Client: A loop on this target offers an isoleucine, a branched, greasy side chain among polar neighbours. The protein is a bacterial putative pre-16S rRNA nuclease.

Target sequence: MDKQFNTLIAFDFGLKYIGVAVGQSITKTASPLTSFIRYQNKTPWDLIKKLIDDWKPDAIILGLSLKMDGSTQSITDEIRLFKQDLEKRHTIPIFEIDERLTTKEAKSRIFAKRGYKGLSREAINEVSAQLILESWWSEHPE

Starting helical minibinder: MRRLRRKLRKLKRLMKKAKENPAALGKNKDWQKIVKAFRKAASKEQRKAFKKAVRAAQVTAKGPNEFMKLFAKALYDHLKEVVNQ

Folding the sequences together gives this model.
């Protein structure tokens, strides 16, 4: 991975919500940003386009949900369709990262350790996207 | 320390040049070198404080230009502290 990819957007794709985080690789700083609703399973591509136009990220990081044994889940297929649609709409490089370390239980422990209590669904999804960026940098150190 | 002071002066000049389009700073090679020089020279505590400022900028800014203004200001202030210690 070349060091030119500084501004990153991460998506934590879900059937009902898409969590979004932004980060800077050069400082390894990630922040939760927003959450989109997939009303009636329709991805709000106009909102995603605005986000990308506003941030002009160098790359997109997409969390890939797998079972702990590495096998796929039904949501994995939906995530890959989302990636395919992103690729059709934008030329920005899109990378996947394995979310096995971000299981529901692992997220719960991280949230407790960071003092995140009473978060809305939207905030939970945004923090999950933040964790995707942090995992990305852990697996791609300098 | 003279190299770091030179980088602080260069940062100020880059910020002035980019006033009309701050978002372009992030792709500038000298900007990237200055960020790396700060990280190398700063203490763990100074790096942590700078990261906190960048995260605050990410959630506060209403777009890439405002974000880069805040990011550059944070880098300048924190680099200046390292230079002056």
């Amino acid at each position: 991975m070349d060091k030119q990819f500084n501004t990153l957007i991460a998506f934590d794709f879900g059937l009902k919500y898409i969590g979004v985080a932004v980060g800077q690789s050069i400082t390894k700083t990630a922040s939760p940003l927003t959450s989109f609703i997939r009303y009636q399973n329709k991805t709000p591509w106009d909102l995603i386009k605005k986000l990308i136009d506003d941030w002009k990220p160098d790359a997109i990081i997409l969390g890939l949900s797998l079972k702990m044994d590495g096998s796929t889940q039904s949501i994995t297929d939906e995530i890959r369709l989302f990636k395919q649609d992103l690729e059709k709409r934008h030329t920005i490089p899109i990378f996947e990262i394995d979310e096995r370390l971000t299981t529901k239980e692992a997220k719960s422990r991280i949230f407790a350790k960071r003092g995140y209590k009473g978060l809305s669904r939207e905030a939970i999804n945004e923090v999950s996207a933040q964790l995707i960026l942090e995992s990305w940098w852990s697996e791609h150190p300098e | 320390m003279r190299r770091l002071r030179r980088k602080l002066r260069k940062l100020k000049r880059l910020m002035k040049k980019a006033k009309e389009n701050p978002a372009a700073l992030g792709k500038n090679k000298d900007w990237q070198k200055i960020v790396k020089a700060f990280r190398k020279a700063a203490s763990k505590e100074q790096r942590k404080a700078f990261k906190k400022a960048v995260r605050a900028a990410q959630v506060t800014a209403k777009g890439p230009n405002e974000f880069m203004k805040l990011f550059a200001k944070a880098l300048y202030d924190h680099l200046k502290e390292v230079v002056n210690q």

How should I read the outcomes?

Consultant: Every structure and outcome reflects a computed picture of the interface, with no laboratory measurement behind it. Each step is compared with the parent sequence, the best design so far. Residues belong to the binder unless marked as the target's.

Client: What does V35→I/V54→A/Q58→L do?

Consultant: Predicted binding is greatly reduced, and no reliable arrangement emerges. In the parent sequence, V35 meets target I26, V54 meets target T29, and Q58 hydrogen-bonds to target Q24 and S31. Leucine cannot make those bonds, though any of the mutations could be responsible.

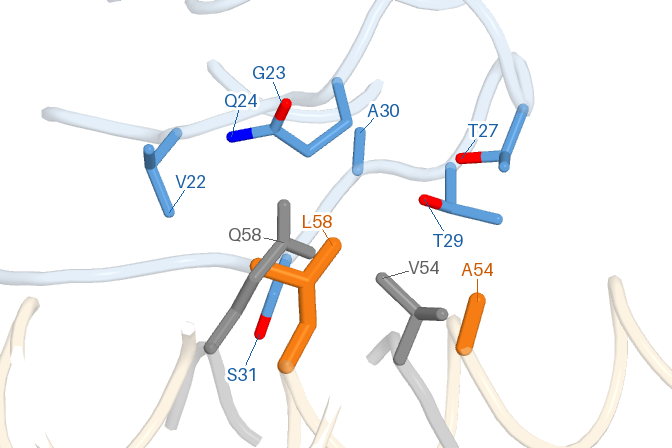
Q58→L and V54→A near target Q24, T29 and S31, with old side chains gray, new ones orange and target residues blue. The close-ups each come from a single predicted structure, whose polar contacts are dashed; the text goes by what most predictions agree on, which may be fewer bonds.

Client: And K27→R/K36→L/R55→E?

Consultant: This is a poorer predicted binder. Position 27 keeps its salt bridge to target D58, and L36 settles against target I26, but position 55 loses target A30. That loss may outweigh the gain.

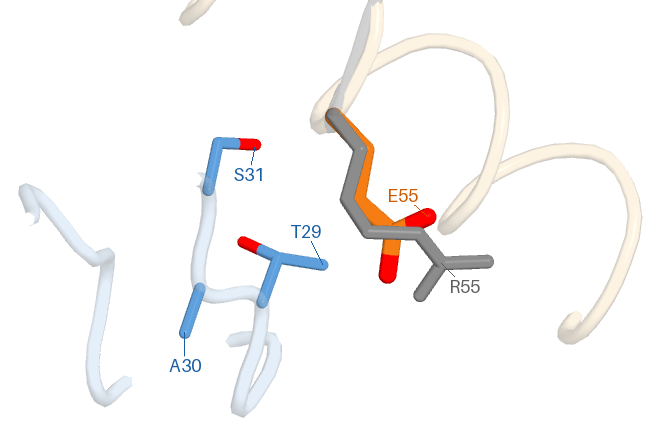
R55→E beside target T29, A30 and S31.

Client: What about V35→M in helix 3?

Consultant: It is predicted to be damaging. Methionine still touches target I26, but Q32 stops doing so, and new contacts from K51 and P64 apparently fail to compensate.

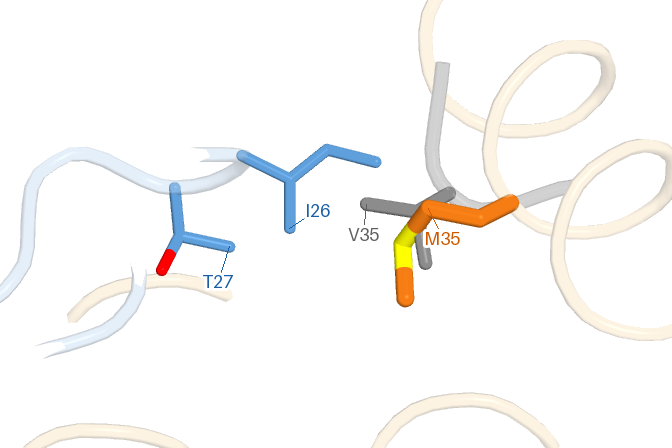
V35→M beside target I26 and T27.

Client: And V35→L?

Consultant: Predicted binding is reduced. Leucine also meets target I26 while Q32 loses it, suggesting that compact valine leaves room for its neighbour.

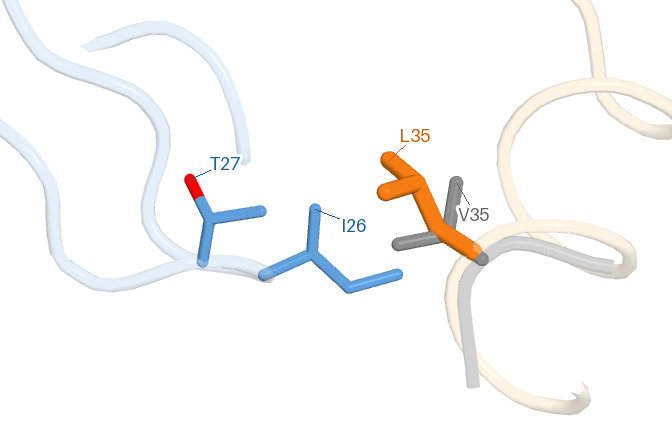
V35→L beside target I26 and T27.

Client: How does G26→Q in helix 2 fare?

Consultant: Predicted binding is improved, and this becomes the parent sequence. Glycine has no lasting contact, whereas glutamine lies against target N6 and hydrogen-bonds to target T7 and Q24. Its amide can both donate and accept hydrogen bonds, which seems to suit this polar patch.

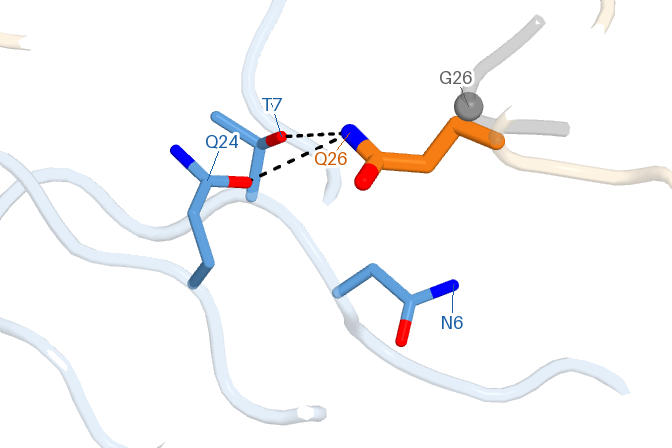
G26→Q with target N6, T7 and Q24.

Client: What happens with Q26→T?

Consultant: It gives a poorer predicted binder. Threonine only grazes target N6, T7 and Q24. Although polar, it is probably too short to replace glutamine's bonds.

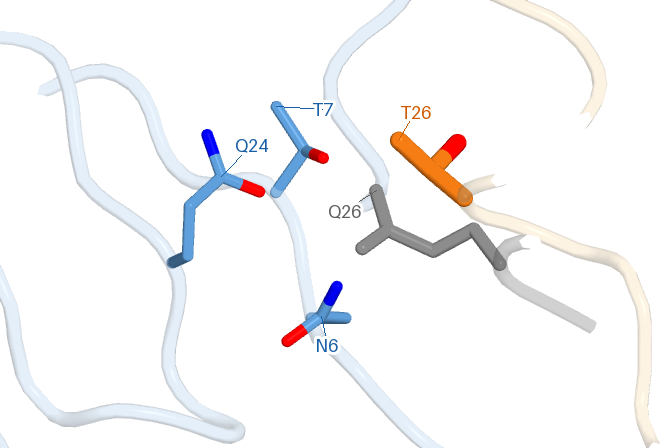
Q26→T with target N6, T7 and Q24.

Client: What about K51→R/R55→E/A61→R?

Consultant: Predicted binding is sharply reduced. R51 keeps target T29, and R61 gains a salt bridge to target E126. However, position 55 trades target A30 and its backbone bond to target S31 for contact with target T29, and Q58 loses a bond to target Q24. The disruption along helix 4 may cost more than the bridge provides.

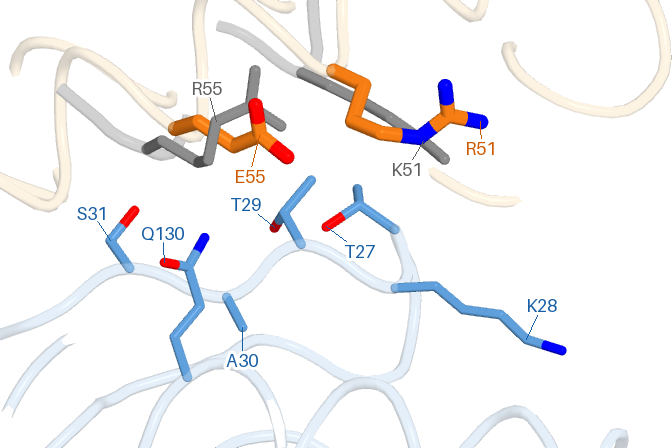
K51→R and R55→E along target T27 to S31.

Client: And Q58→H/P64→S/E81→K?

Consultant: This is a better predicted binder, so all three carry forward. P64 only skims target D54, but S64 forms a backbone-to-backbone hydrogen bond with it and rests on target W55. Unlike proline, serine has a backbone NH to donate. H58 keeps a bond to target S31 but none to target Q24, R55 loses its backbone bond, and position 81 stays off the interface. This step alone cannot assign credit.

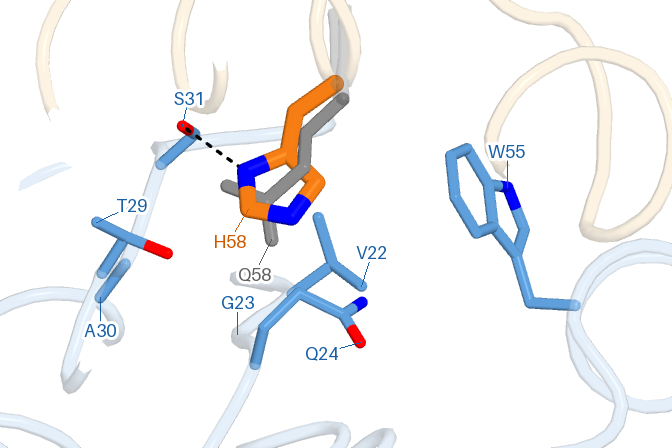
Q58→H among target V22, G23, Q24, T29 and S31.

Client: How about Q26→F/S64→M/F71→S?

Consultant: The combination is predicted to be highly damaging. The binder shifts, and F26 loses the bond to target T7 while taking over target Q24 and W55 from F67. Positions 64 and 71 both disengage, which probably loosens helix 5.

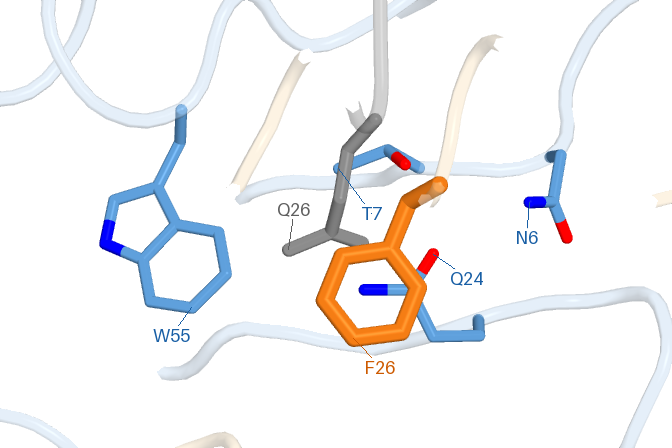
Q26→F near target N6, T7, Q24 and W55, with the old binder laid onto the new pose.

Client: What does V54→W/K62→Y/S64→W do?

Consultant: Predicted binding is greatly reduced, with no dependable placement of the binder. Bulky rings may not fit where V54 meets target T29 or S64 meets target D54 and W55, but no new contacts are available to confirm that.

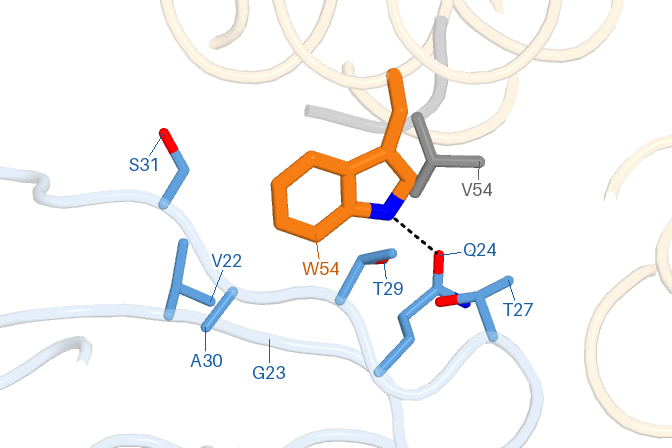
V54→W near target Q24, T27 and T29.

Client: And R39→H/G63→H/F67→M?

Consultant: That makes a poorer predicted binder. H39 touches target T27 but lacks arginine's bond to the backbone of target I26. H63 leans on target D54, and M67 retains target Q24 and W55. Several contacts appear elsewhere too, so the cause is unclear.

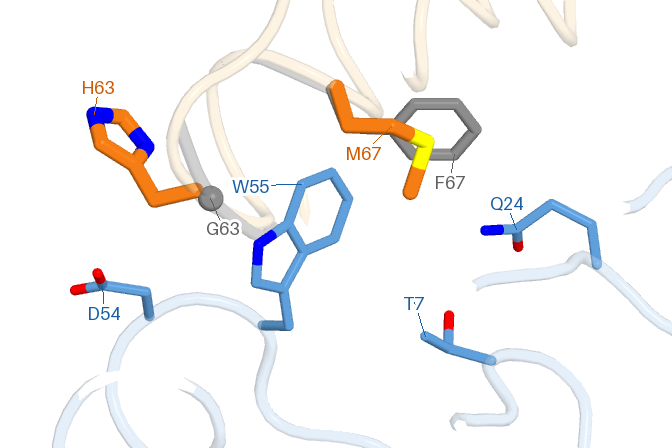
F67→M and G63→H near target Q24, D54 and W55.

Client: What about K51→E/A61→D/K62→R?

Consultant: It is predicted to be severely damaging, and no trustworthy complex forms. In the parent sequence, K51 lies against target T29 and A61 against target W55. Added negative charge may be unwelcome near acidic residues such as target D54.

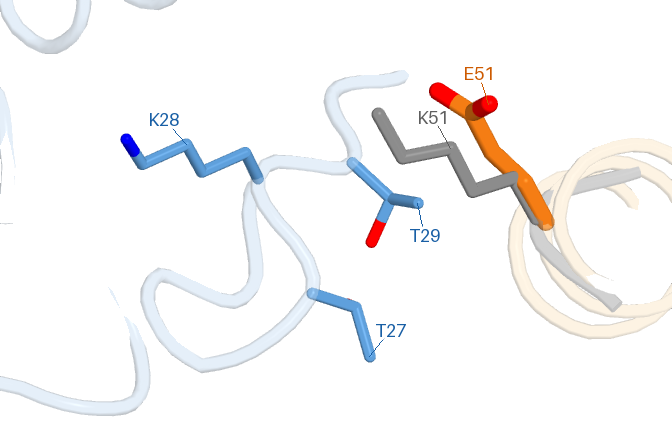
K51→E near target T27, K28 and T29, with the variant laid onto the earlier design's pose.

Client: What does S64→M do alone?

Consultant: Predicted binding is strongly reduced. Methionine reaches target Q24 and W55, but the backbone bond to target D54 disappears. F67 loses target Q24 and Q26 its bond to target T7, suggesting that the longer side chain unsettles the surrounding fit.

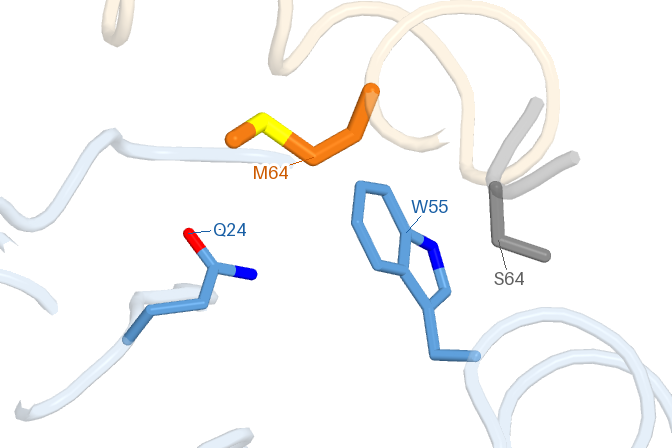
S64→M near target Q24 and W55, with the old binder laid onto the new pose.

Client: And S64→P?

Consultant: This is a much poorer predicted binder. Proline touches target D54 and W55 without the backbone bond, and H58 loses target G23 and its bond to target S31. This isolated reversal supports serine's contribution to the earlier gain.

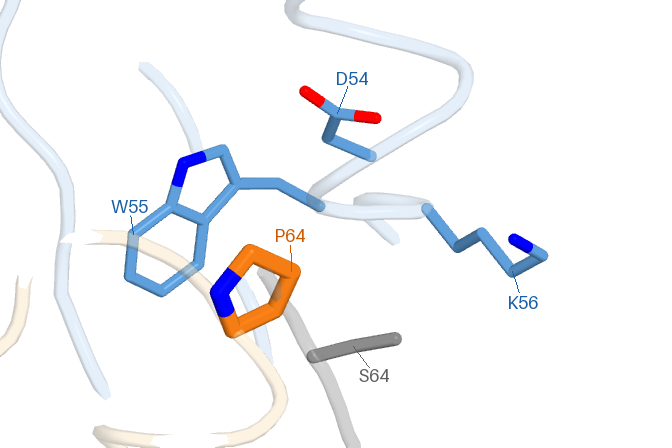
S64→P beside target D54, W55 and K56.

Client: How does K29→E/R39→Q/H58→Q fare?

Consultant: It is predicted to be advantageous and becomes the parent sequence. Q39 preserves the bond to target I26's backbone and adds target T27. Where histidine bonds only to target S31, Q58 bonds to both backbone and side chain of target T29 and S31. Q26 regains its bond to target Q24, and R55 its bond to target S31, while E29 makes no lasting contact. The richer network plausibly helps, though no mutation is isolated.

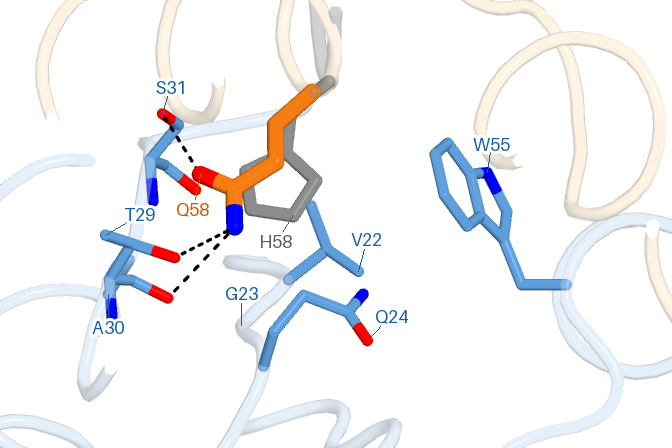
H58→Q among target V22, T29, A30 and S31.

Client: What about Q26→M/V35→Q/R55→D?

Consultant: Predicted binding is greatly reduced. M26 keeps target N6 but cannot reproduce the bonds to target T7 and Q24. Q35 still touches target I26, yet K36 and Q39 lose their hold on that loop. D55 bonds to target S31 but gives up target T29 and A30. Several patches seem to weaken together.

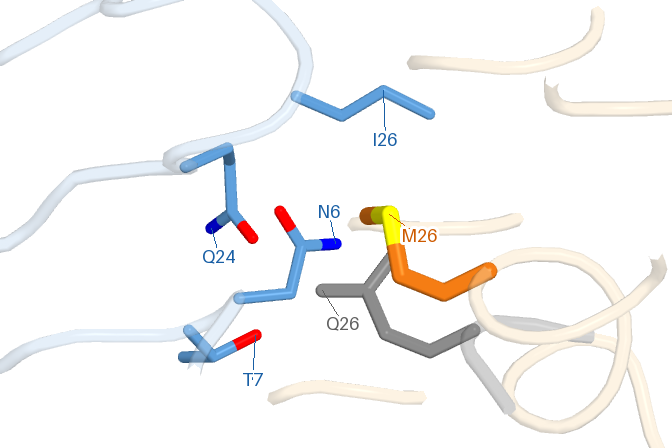
Q26→M with target N6, T7, Q24 and I26.

Client: And R55→I/A61→V/K62→F?

Consultant: The result is a poorer predicted binder. I55 keeps target T29 and the backbone bond but loses target A30, and Q39 loses target T27. V61 and F62 merely brush target W55, which A61 contacts properly, so the added hydrophobic bulk appears to buy nothing.

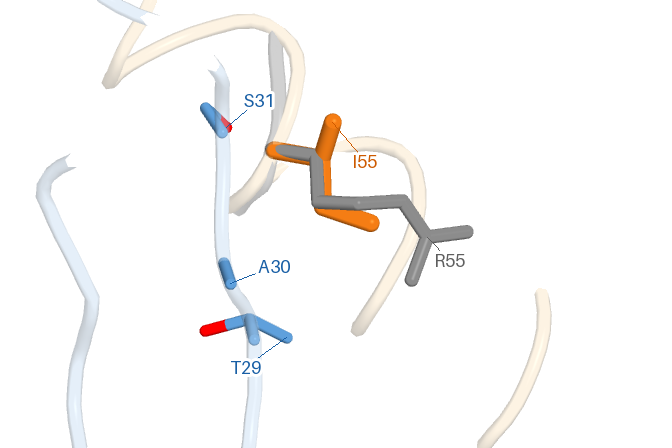
R55→I beside target T29, A30 and S31.

Client: What does F67→K do?

Consultant: It is predicted to be damaging. Lysine retains target Q24 and W55 and even hydrogen-bonds to the former. However, A61 loses target W55, Q39 loses target T27, and an S64 bond moves from the backbone of target D54 to that of target W55. The aromatic ring may support this patch better than a flexible, charged chain.

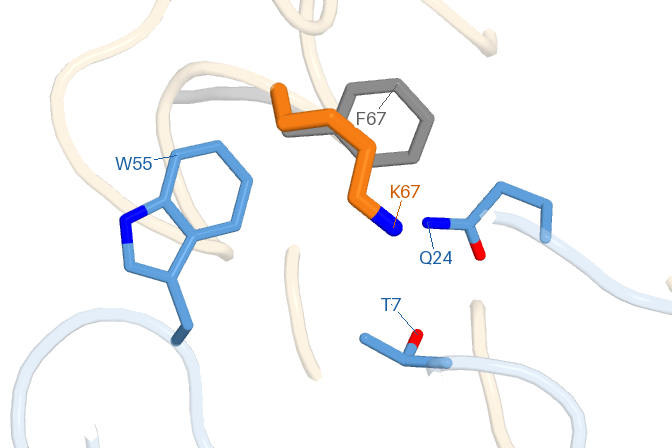
F67→K near target T7, Q24 and W55.

Client: Which design comes out best?

Consultant: The one carrying G26→Q/K29→E/R39→Q/P64→S/E81→K, with glutamine restored at 58. It is a far better predicted binder than the start, with a confidently modelled interface.

Final sequence: MRRLRRKLRKLKRLMKKAKENPAALQKNEDWQKIVKAFQKAASKEQRKAFKKAVRAAQVTAKGSNEFMKLFAKALYDHLKKVVNQ

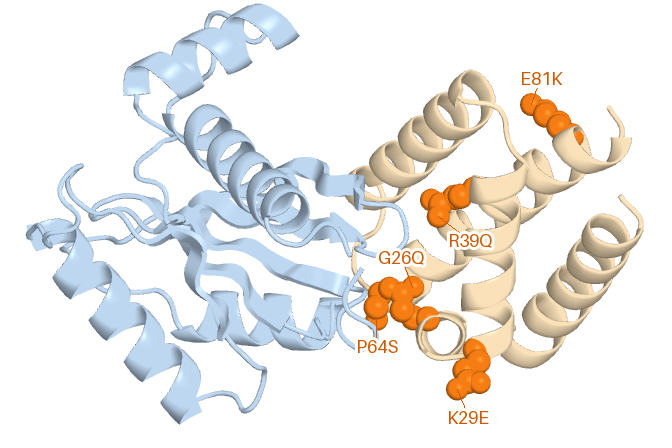
The final complex, with the target pale blue, the binder pale orange and side chains that differ from the start as orange spheres.

Client: So what does this target want from a binder?

Consultant: Single mutations give the clearest guidance. The predictions favor a long, polar glutamine at 26 to reach target T7 and Q24, and compact valine at 35 against target I26. They also favor small serine at 64, bonding through its backbone to target D54, and aromatic phenylalanine at 67 against target Q24 and W55.

Combined mutations suggest, less firmly, glutamines at 39 and 58 for bonding to the target's loop and strand, and arginine at 55 across target T29 and A30. K51, V54, A61 and F71 supply the surrounding packing. The predictions disfavor larger residues at 35, threonine at 26, proline or methionine at 64 and lysine at 67, as well as combinations that put acidic residues at 51, 55 or 61.